# Side-chain replacements in a nanobody against a putative pre-16S rRNA nuclease

The target is a putative pre-16S rRNA nuclease from unclassified Candidatus Omnitrophota.

Target sequence: MRRLGLDIGKVRIGVSISDEEGIIAFPLETLKHVSKDKDISAIRKIVEDRNVGEVIIGLPLDMKGTPGVEARHILDFTEELKKNISQDVKVWDERLSTLQIERDLINHDISRSNRRKNIDKLAAQLILQSYLDSVGRTSDDI

Starting nanobody, numbered sequentially along the chain: DVQLVESGGGLVQPGGSLRLSCAASESHFSLNVMAWYRQGPGEQRELVAVITQLDSTIYADSVKGRFTISRDNAKNMVYLLMSNLRPEDTAVYYCNRVGSKPWGQGTQVTVSS

Folding the sequences together gives this model.
Amino acid sequence: MRRLGLDIGKVRIGVSISDEEGIIAFPLETLKHVSKDKDISAIRKIVEDRNVGEVIIGLPLDMKGTPGVEARHILDFTEELKKNISQDVKVWDERLSTLQIERDLINHDISRSNRRKNIDKLAAQLILQSYLDSVGRTSDDI
Amino acid sequence: DVQLVESGGGLVQPGGSLRLSCAASESHFSLNVMAWYRQGPGEQRELVAVITQLDSTIYADSVKGRFTISRDNAKNMVYLLMSNLRPEDTAVYYCNRVGSKPWGQGTQVTVSS
């Protein structure tokens, strides 16, 4: 199934999408945060337009695993998004993908302002790819 | 698809302790962020405690320092250790994967003298 990855930030939401088989993640776009309702509406439109079957939301923690205000906000957003779409929603600990983000930044020749926008899409891609790899390793997921 | 069976609730005096258990039948349990929720009489269901794939925990302010969430991935179990219980902790307690729509039947916790 096609899957959508989300990196929900304070200012922007990074969006990634998989292939139809759910094997490889690609960066898709960056949404400007406007309000919870408008953000959810934008995500629902992507989910419907792209025939997405599942949404994966990154949960940010520091490297010691300490939750911040952002973690609580993202859990609340997850519960509200679940009420507004028919597709399944899952939460993914972002520490499972931190090294991949750093590697991708090194491989990109991007200006500092563009780096912030590209970081959001790349973070969303790495969250989704980490999830896809983990589900694929259990072998019986279809 | 996921079945969730909560247990361990009961009647307890203020200041007492209970340990709730949740058995989940899911092939990918270790890949899920798991949580306990509760719903008091006439209230909406609220998030109580969360445990991530890497065992980090997040608590509602009302239960910090009194409740402890844990998981056993080998047994597909989630636990909630509740201590220093108060009458306002009276609720039906549910476990679930964060983002999942189906709910189990829950387990009733009643705190009264």

Every structure and binding outcome here is computed, and none is measured.

## V50D and S100E

The binder's V50, in CDR2, grazes target L75, while S100, in CDR3, hydrogen-bonds through its backbone to target K82. With both made acidic, predicted affinity falls sharply. The model finds no reliable pose. Placing a charge beside a hydrophobic leucine may be costly, but the two replacements cannot be judged separately.

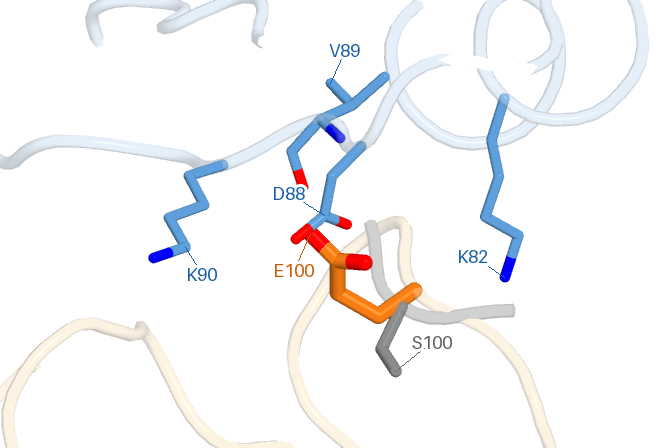
S100E laid onto the earlier pose near target K82 and D88, with the old side chain gray, the new one orange and target residues blue. Dashes in these pictures mark polar contacts in a single prediction; only those that persist from model to model count as bonds in the text.

## G99P

Proline replaces the binder's G99, a CDR3 residue that brushes target T78, E79, K82, D88 and V89. This variant is far less likely to bind, by the model. No convincing complex forms, perhaps because proline adds bulk and restricts a backbone that needs glycine's freedom. The starting design remains the current lead.

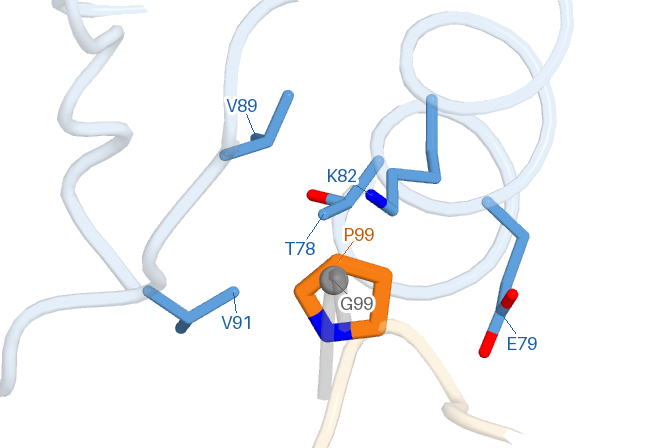
G99P beside target T78, E79, K82 and V89.

## H28N and L31H

In CDR1, the binder's H28 rests against and hydrogen-bonds to target T138, and L31 lies against target W92, S134 and V135. Computed binding goes up with this pair, and both replacements enter the current lead.

N28 only skims target T138, while H31 contacts target W92 and T138 and hydrogen-bonds to S134. Binder S56 gains a bond to target D93, and binder Q53 loses one to the backbone of target V91. The new polar contacts may contribute, but neither replacement is tested alone here.

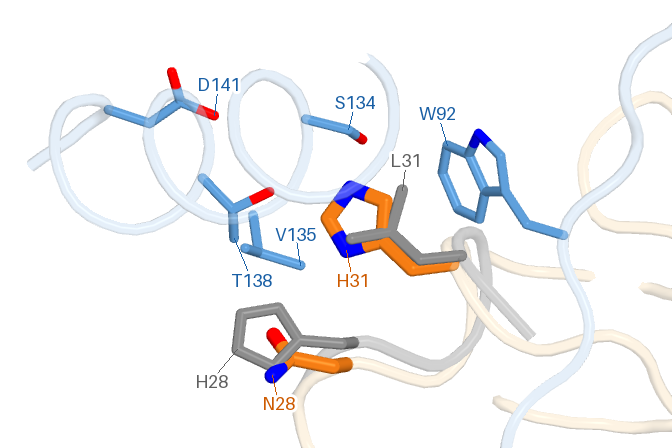
L31H and H28N with target W92, S134, V135 and T138.

## G99W

Tryptophan replaces the binder's G99, which lies lightly against the target around T78, K82 and V89. The result is a much poorer predicted binder. The model cannot place it reliably, which suggests there is no room for a large ring.

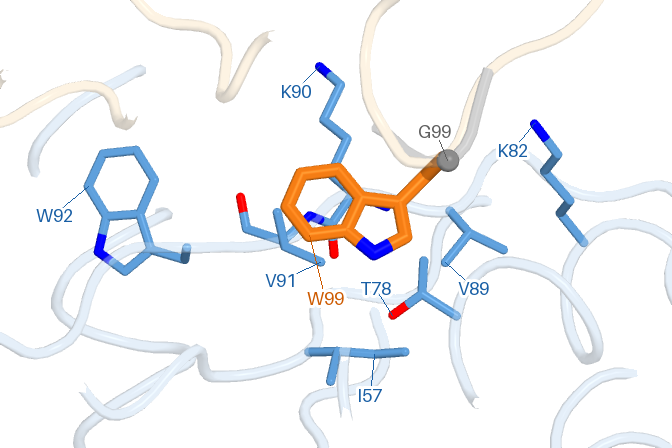
G99W laid onto the earlier pose, among target T78, K82, V89 and V91.

## R97S and G99N

The binder's R97, in CDR3, forms a salt bridge with target D88, hydrogen-bonds to the V89 backbone and leans on K90. Binder G99 makes faint contacts nearby. Replacing both is expected to hurt badly. No dependable pose remains, and either the lost arginine contacts or a side chain at position 99 could be responsible.

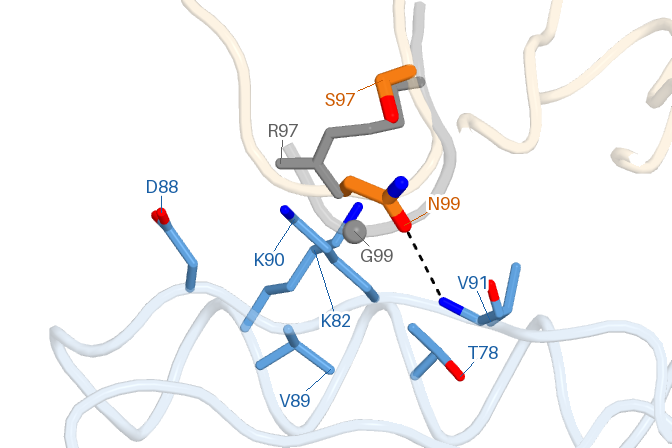
G99N and R97S near target K82, D88, V89 and K90.

## S100T

Threonine adds a methyl group to the binder's S100, whose backbone bonds to target K82. Predicted affinity drops steeply, and the model no longer settles on a pose. Threonine branches right next to the backbone, which may disfavor the loop shape that presents this bond.

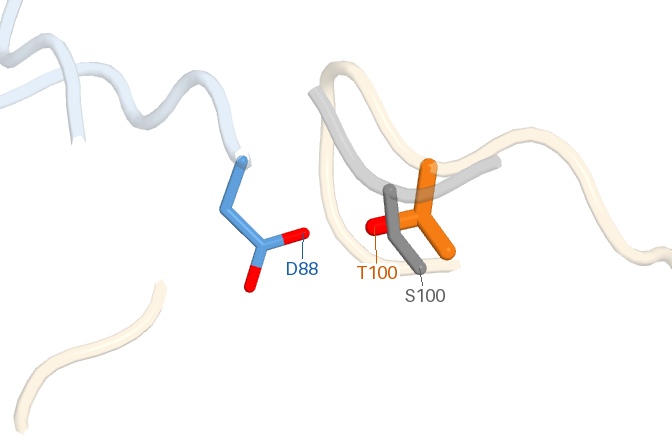
S100T near target D88.

## Y59F and R97F

The binder's Y59, in CDR2, bonds through its backbone to target R72, while R97 engages target D88, V89 and K90. With phenylalanine at both positions, computed binding goes down. F59 keeps the backbone bond, but F97 makes no lasting target contact. Losing arginine's charge and hydrogen bonding is the likelier cause, although CDR2 contacts also shift.

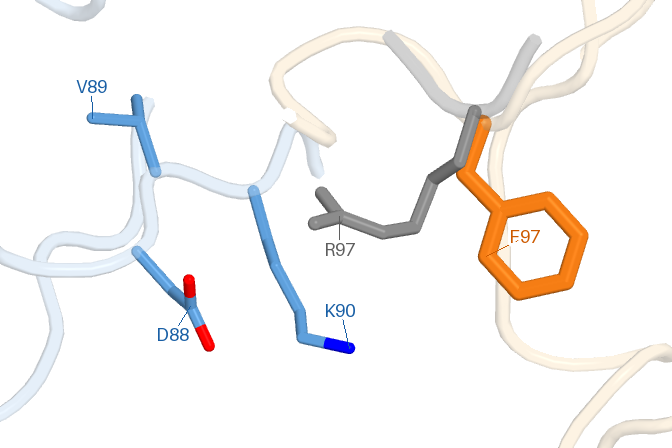
R97F with target D88, V89 and K90.

## M34W and S100N

The binder's M34, in CDR1, has no consistent target contact, and S100 makes its backbone bond to target K82. Together these replacements give a better predicted binder, which becomes the current lead.

W34 also lacks a lasting target contact, N100 keeps the bond, and binder K101 gains one to the backbone of target S86. Asparagine might adjust the CDR3 loop, or tryptophan might alter the nanobody's internal packing. The contacts do not say which matters.

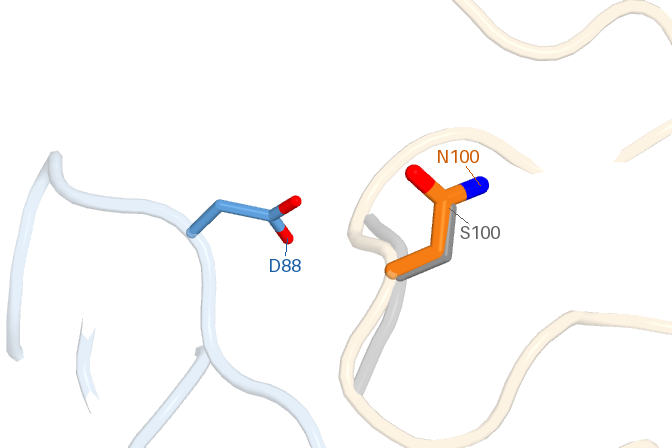
S100N near target D88.

## L54F and S56K

In CDR2, the binder's L54 lies against target D93 and R95, with a backbone bond to the latter, and binder S56 hydrogen-bonds to both. Predicted affinity falls when the two are replaced.

F54 keeps the packing without the backbone bond, K56 instead rests on target L61, and binder I58 loses contact with target P67 and L75. The lost hydrogen bonds, or lysine's positive charge near target R95, could explain the decline.

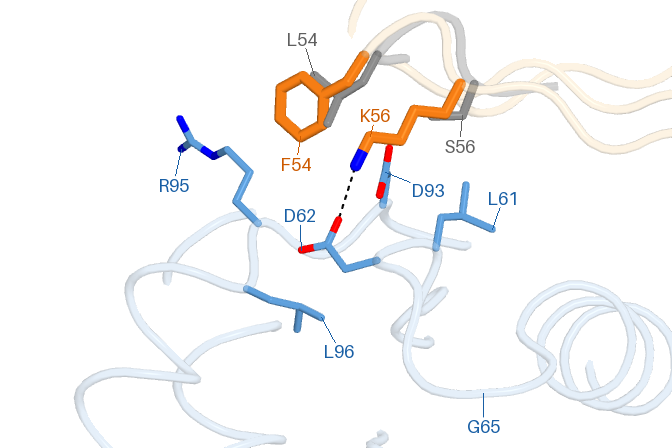
S56K and L54F with target L61, D93 and R95.

## Q53I

The binder's Q53, in CDR2, sits against target W92 and D93 and hydrogen-bonds to the D93 backbone. By the model, isoleucine here makes binding far less likely.

I53 touches target W92 and L96, but its side chain cannot hydrogen-bond. Binder T52 also loses its packing against target D93, and binder H31 lets go of target S134. Hydrophobic contact seems a poor substitute for glutamine's polar anchor.

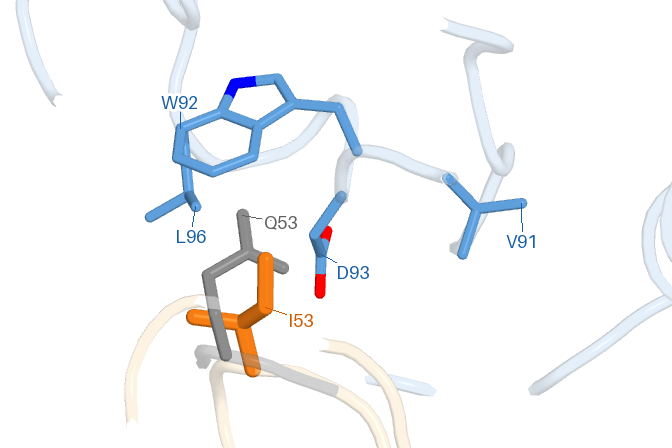
Q53I beside target W92, D93 and L96.

## Q53W and Y59W

Tryptophan replaces both the binder's Q53, bonded to the target's D93 backbone, and its Y59, bonded to target R72. Computed binding goes down a long way.

W53 touches and hydrogen-bonds to target D93, but the bond to its backbone is gone, and W59 hardly reaches target R72. Binder T52 and H31 also lose their respective bonds to target D93 and S134. The bulky rings may push the interface out of alignment.

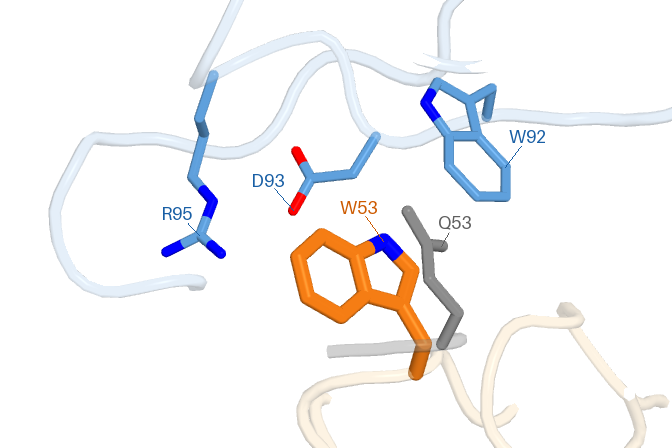
Q53W with target W92, D93 and R95.

## T52V and N100V

The binder's T52, in CDR2, touches and hydrogen-bonds to target D93, while N100 bonds through its backbone to target K82. Valine at both sites is expected to hurt severely, and no credible pose emerges. V52 lacks threonine's hydroxyl, and V100 branches next to the backbone as T100 does. Either could account for the loss.

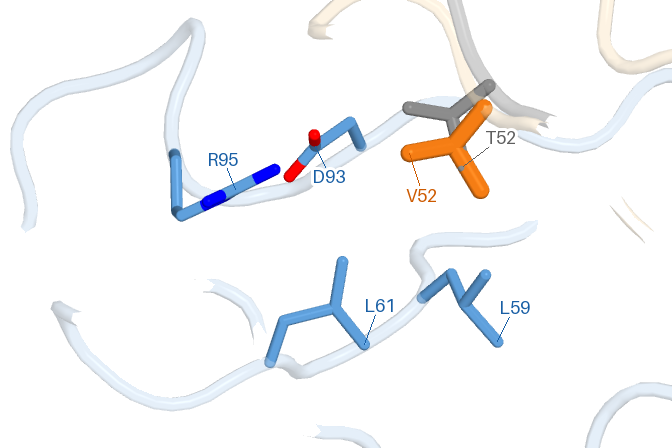
T52V near target L59, L61, D93 and R95.

## V50N and G99S

The binder's V50 makes glancing contact with target L75, as G99 does with target T78, K82, D88 and V89. This variant is a far poorer predicted binder, without a reliable pose. Even serine may be too much at position 99, though a polar residue at position 50 could also be to blame.

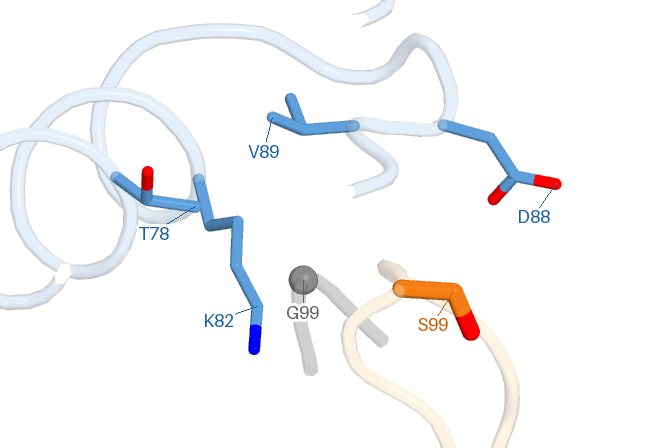
G99S among target T78, K82, D88 and V89.

## Q53R and R97Q

Binder Q53 holds the backbone of target D93, and binder R97 pairs with target D88. Exchanging their side chains makes predicted affinity fall heavily. The model cannot position this variant with confidence. Net charge is unchanged, so where the charge and hydrogen-bonding groups sit probably matters.

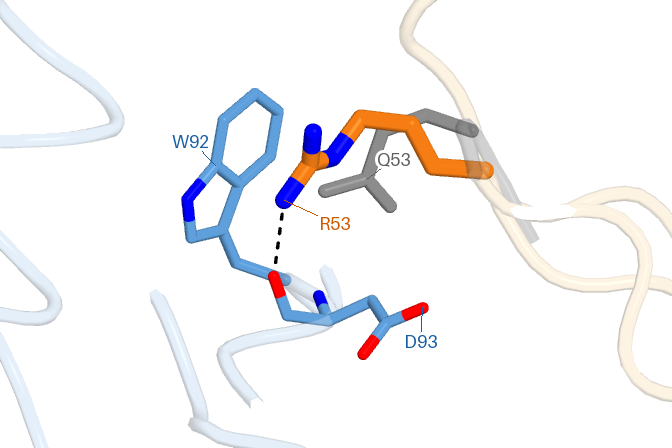
Q53R beside target W92 and D93.

## H31L

The binder's H31 now contacts target W92, S134 and T138, hydrogen-bonding to the last two. Returning to leucine is expected to help, and the replacement joins the current lead.

L31 nestles against target W92, S134 and V135. Binder Q53 regains its bond to the target's V91 backbone, while binder L54 and S56 lose bonds to target R95 and D93, respectively. This largely hydrophobic patch seems to suit leucine. The earlier paired gain may therefore have come from H28N, although the surrounding sequence has since changed.

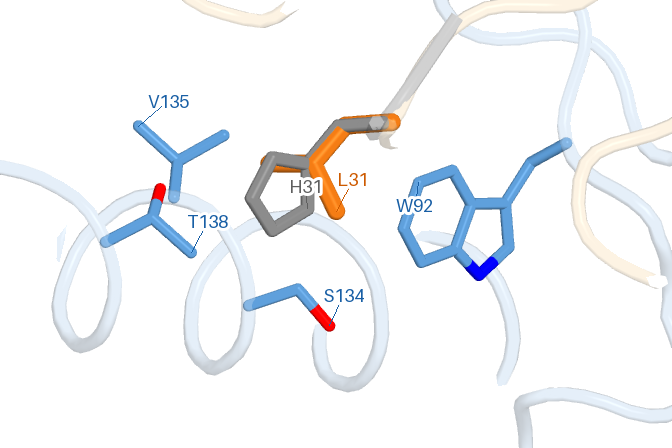
H31L with target W92, S134, V135 and T138.

## S56W

The binder's S56 now touches target G65 and hydrogen-bonds to its backbone and to target R95. With tryptophan, the variant is less likely to bind, by the model. W56 lies against target L61 and R95 without those bonds. As with lysine here, added bulk apparently does not repay the loss of a small hydroxyl.

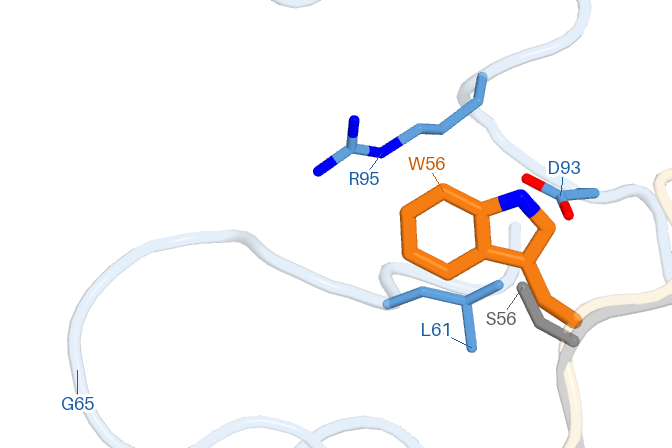
S56W near target L61, G65 and R95.

## What the predictions favor

The best design overall carries H28N, M34W and S100N. It is a far better predicted binder than the start, with a confidently modelled interface.

Final sequence: DVQLVESGGGLVQPGGSLRLSCAASESNFSLNVWAWYRQGPGEQRELVAVITQLDSTIYADSVKGRFTISRDNAKNMVYLLMSNLRPEDTAVYYCNRVGNKPWGQGTQVTVSS

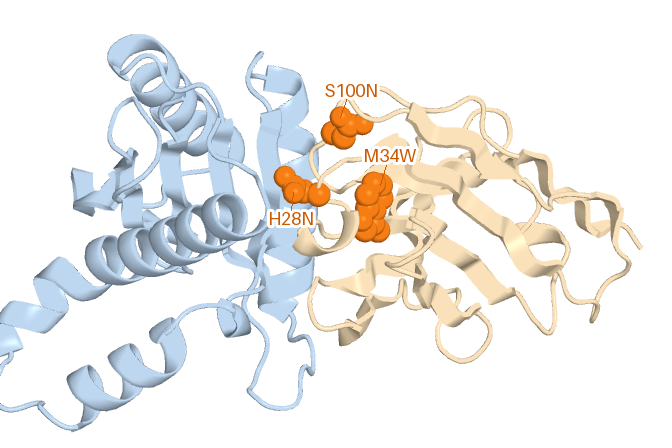
The final complex, with the target pale blue, the binder pale orange and side chains that differ from the start as orange spheres.

In the binder's CDR2, the predictions favor modestly sized polar side chains: T52 for target D93, Q53 for the target backbone at V91 and D93, and S56 for target G65 and R95. In CDR3, they favor arginine at 97 opposite target D88, glycine at 99, and asparagine or serine at 100, whose backbone meets target K82. In CDR1, they prefer leucine to histidine at 31, against target W92 and V135. Binder Y37 also bonds to target E79, and binder L47 and I58 cover target L75, but these positions are untested.

Predicted affinity falls in every variant that puts a side chain at binder position 99, threonine or valine at 100, or a larger residue at 56, and in every one that gives up Q53 or R97. Polar residues at 50 and valine at 52 also look risky, though they appear only in paired replacements.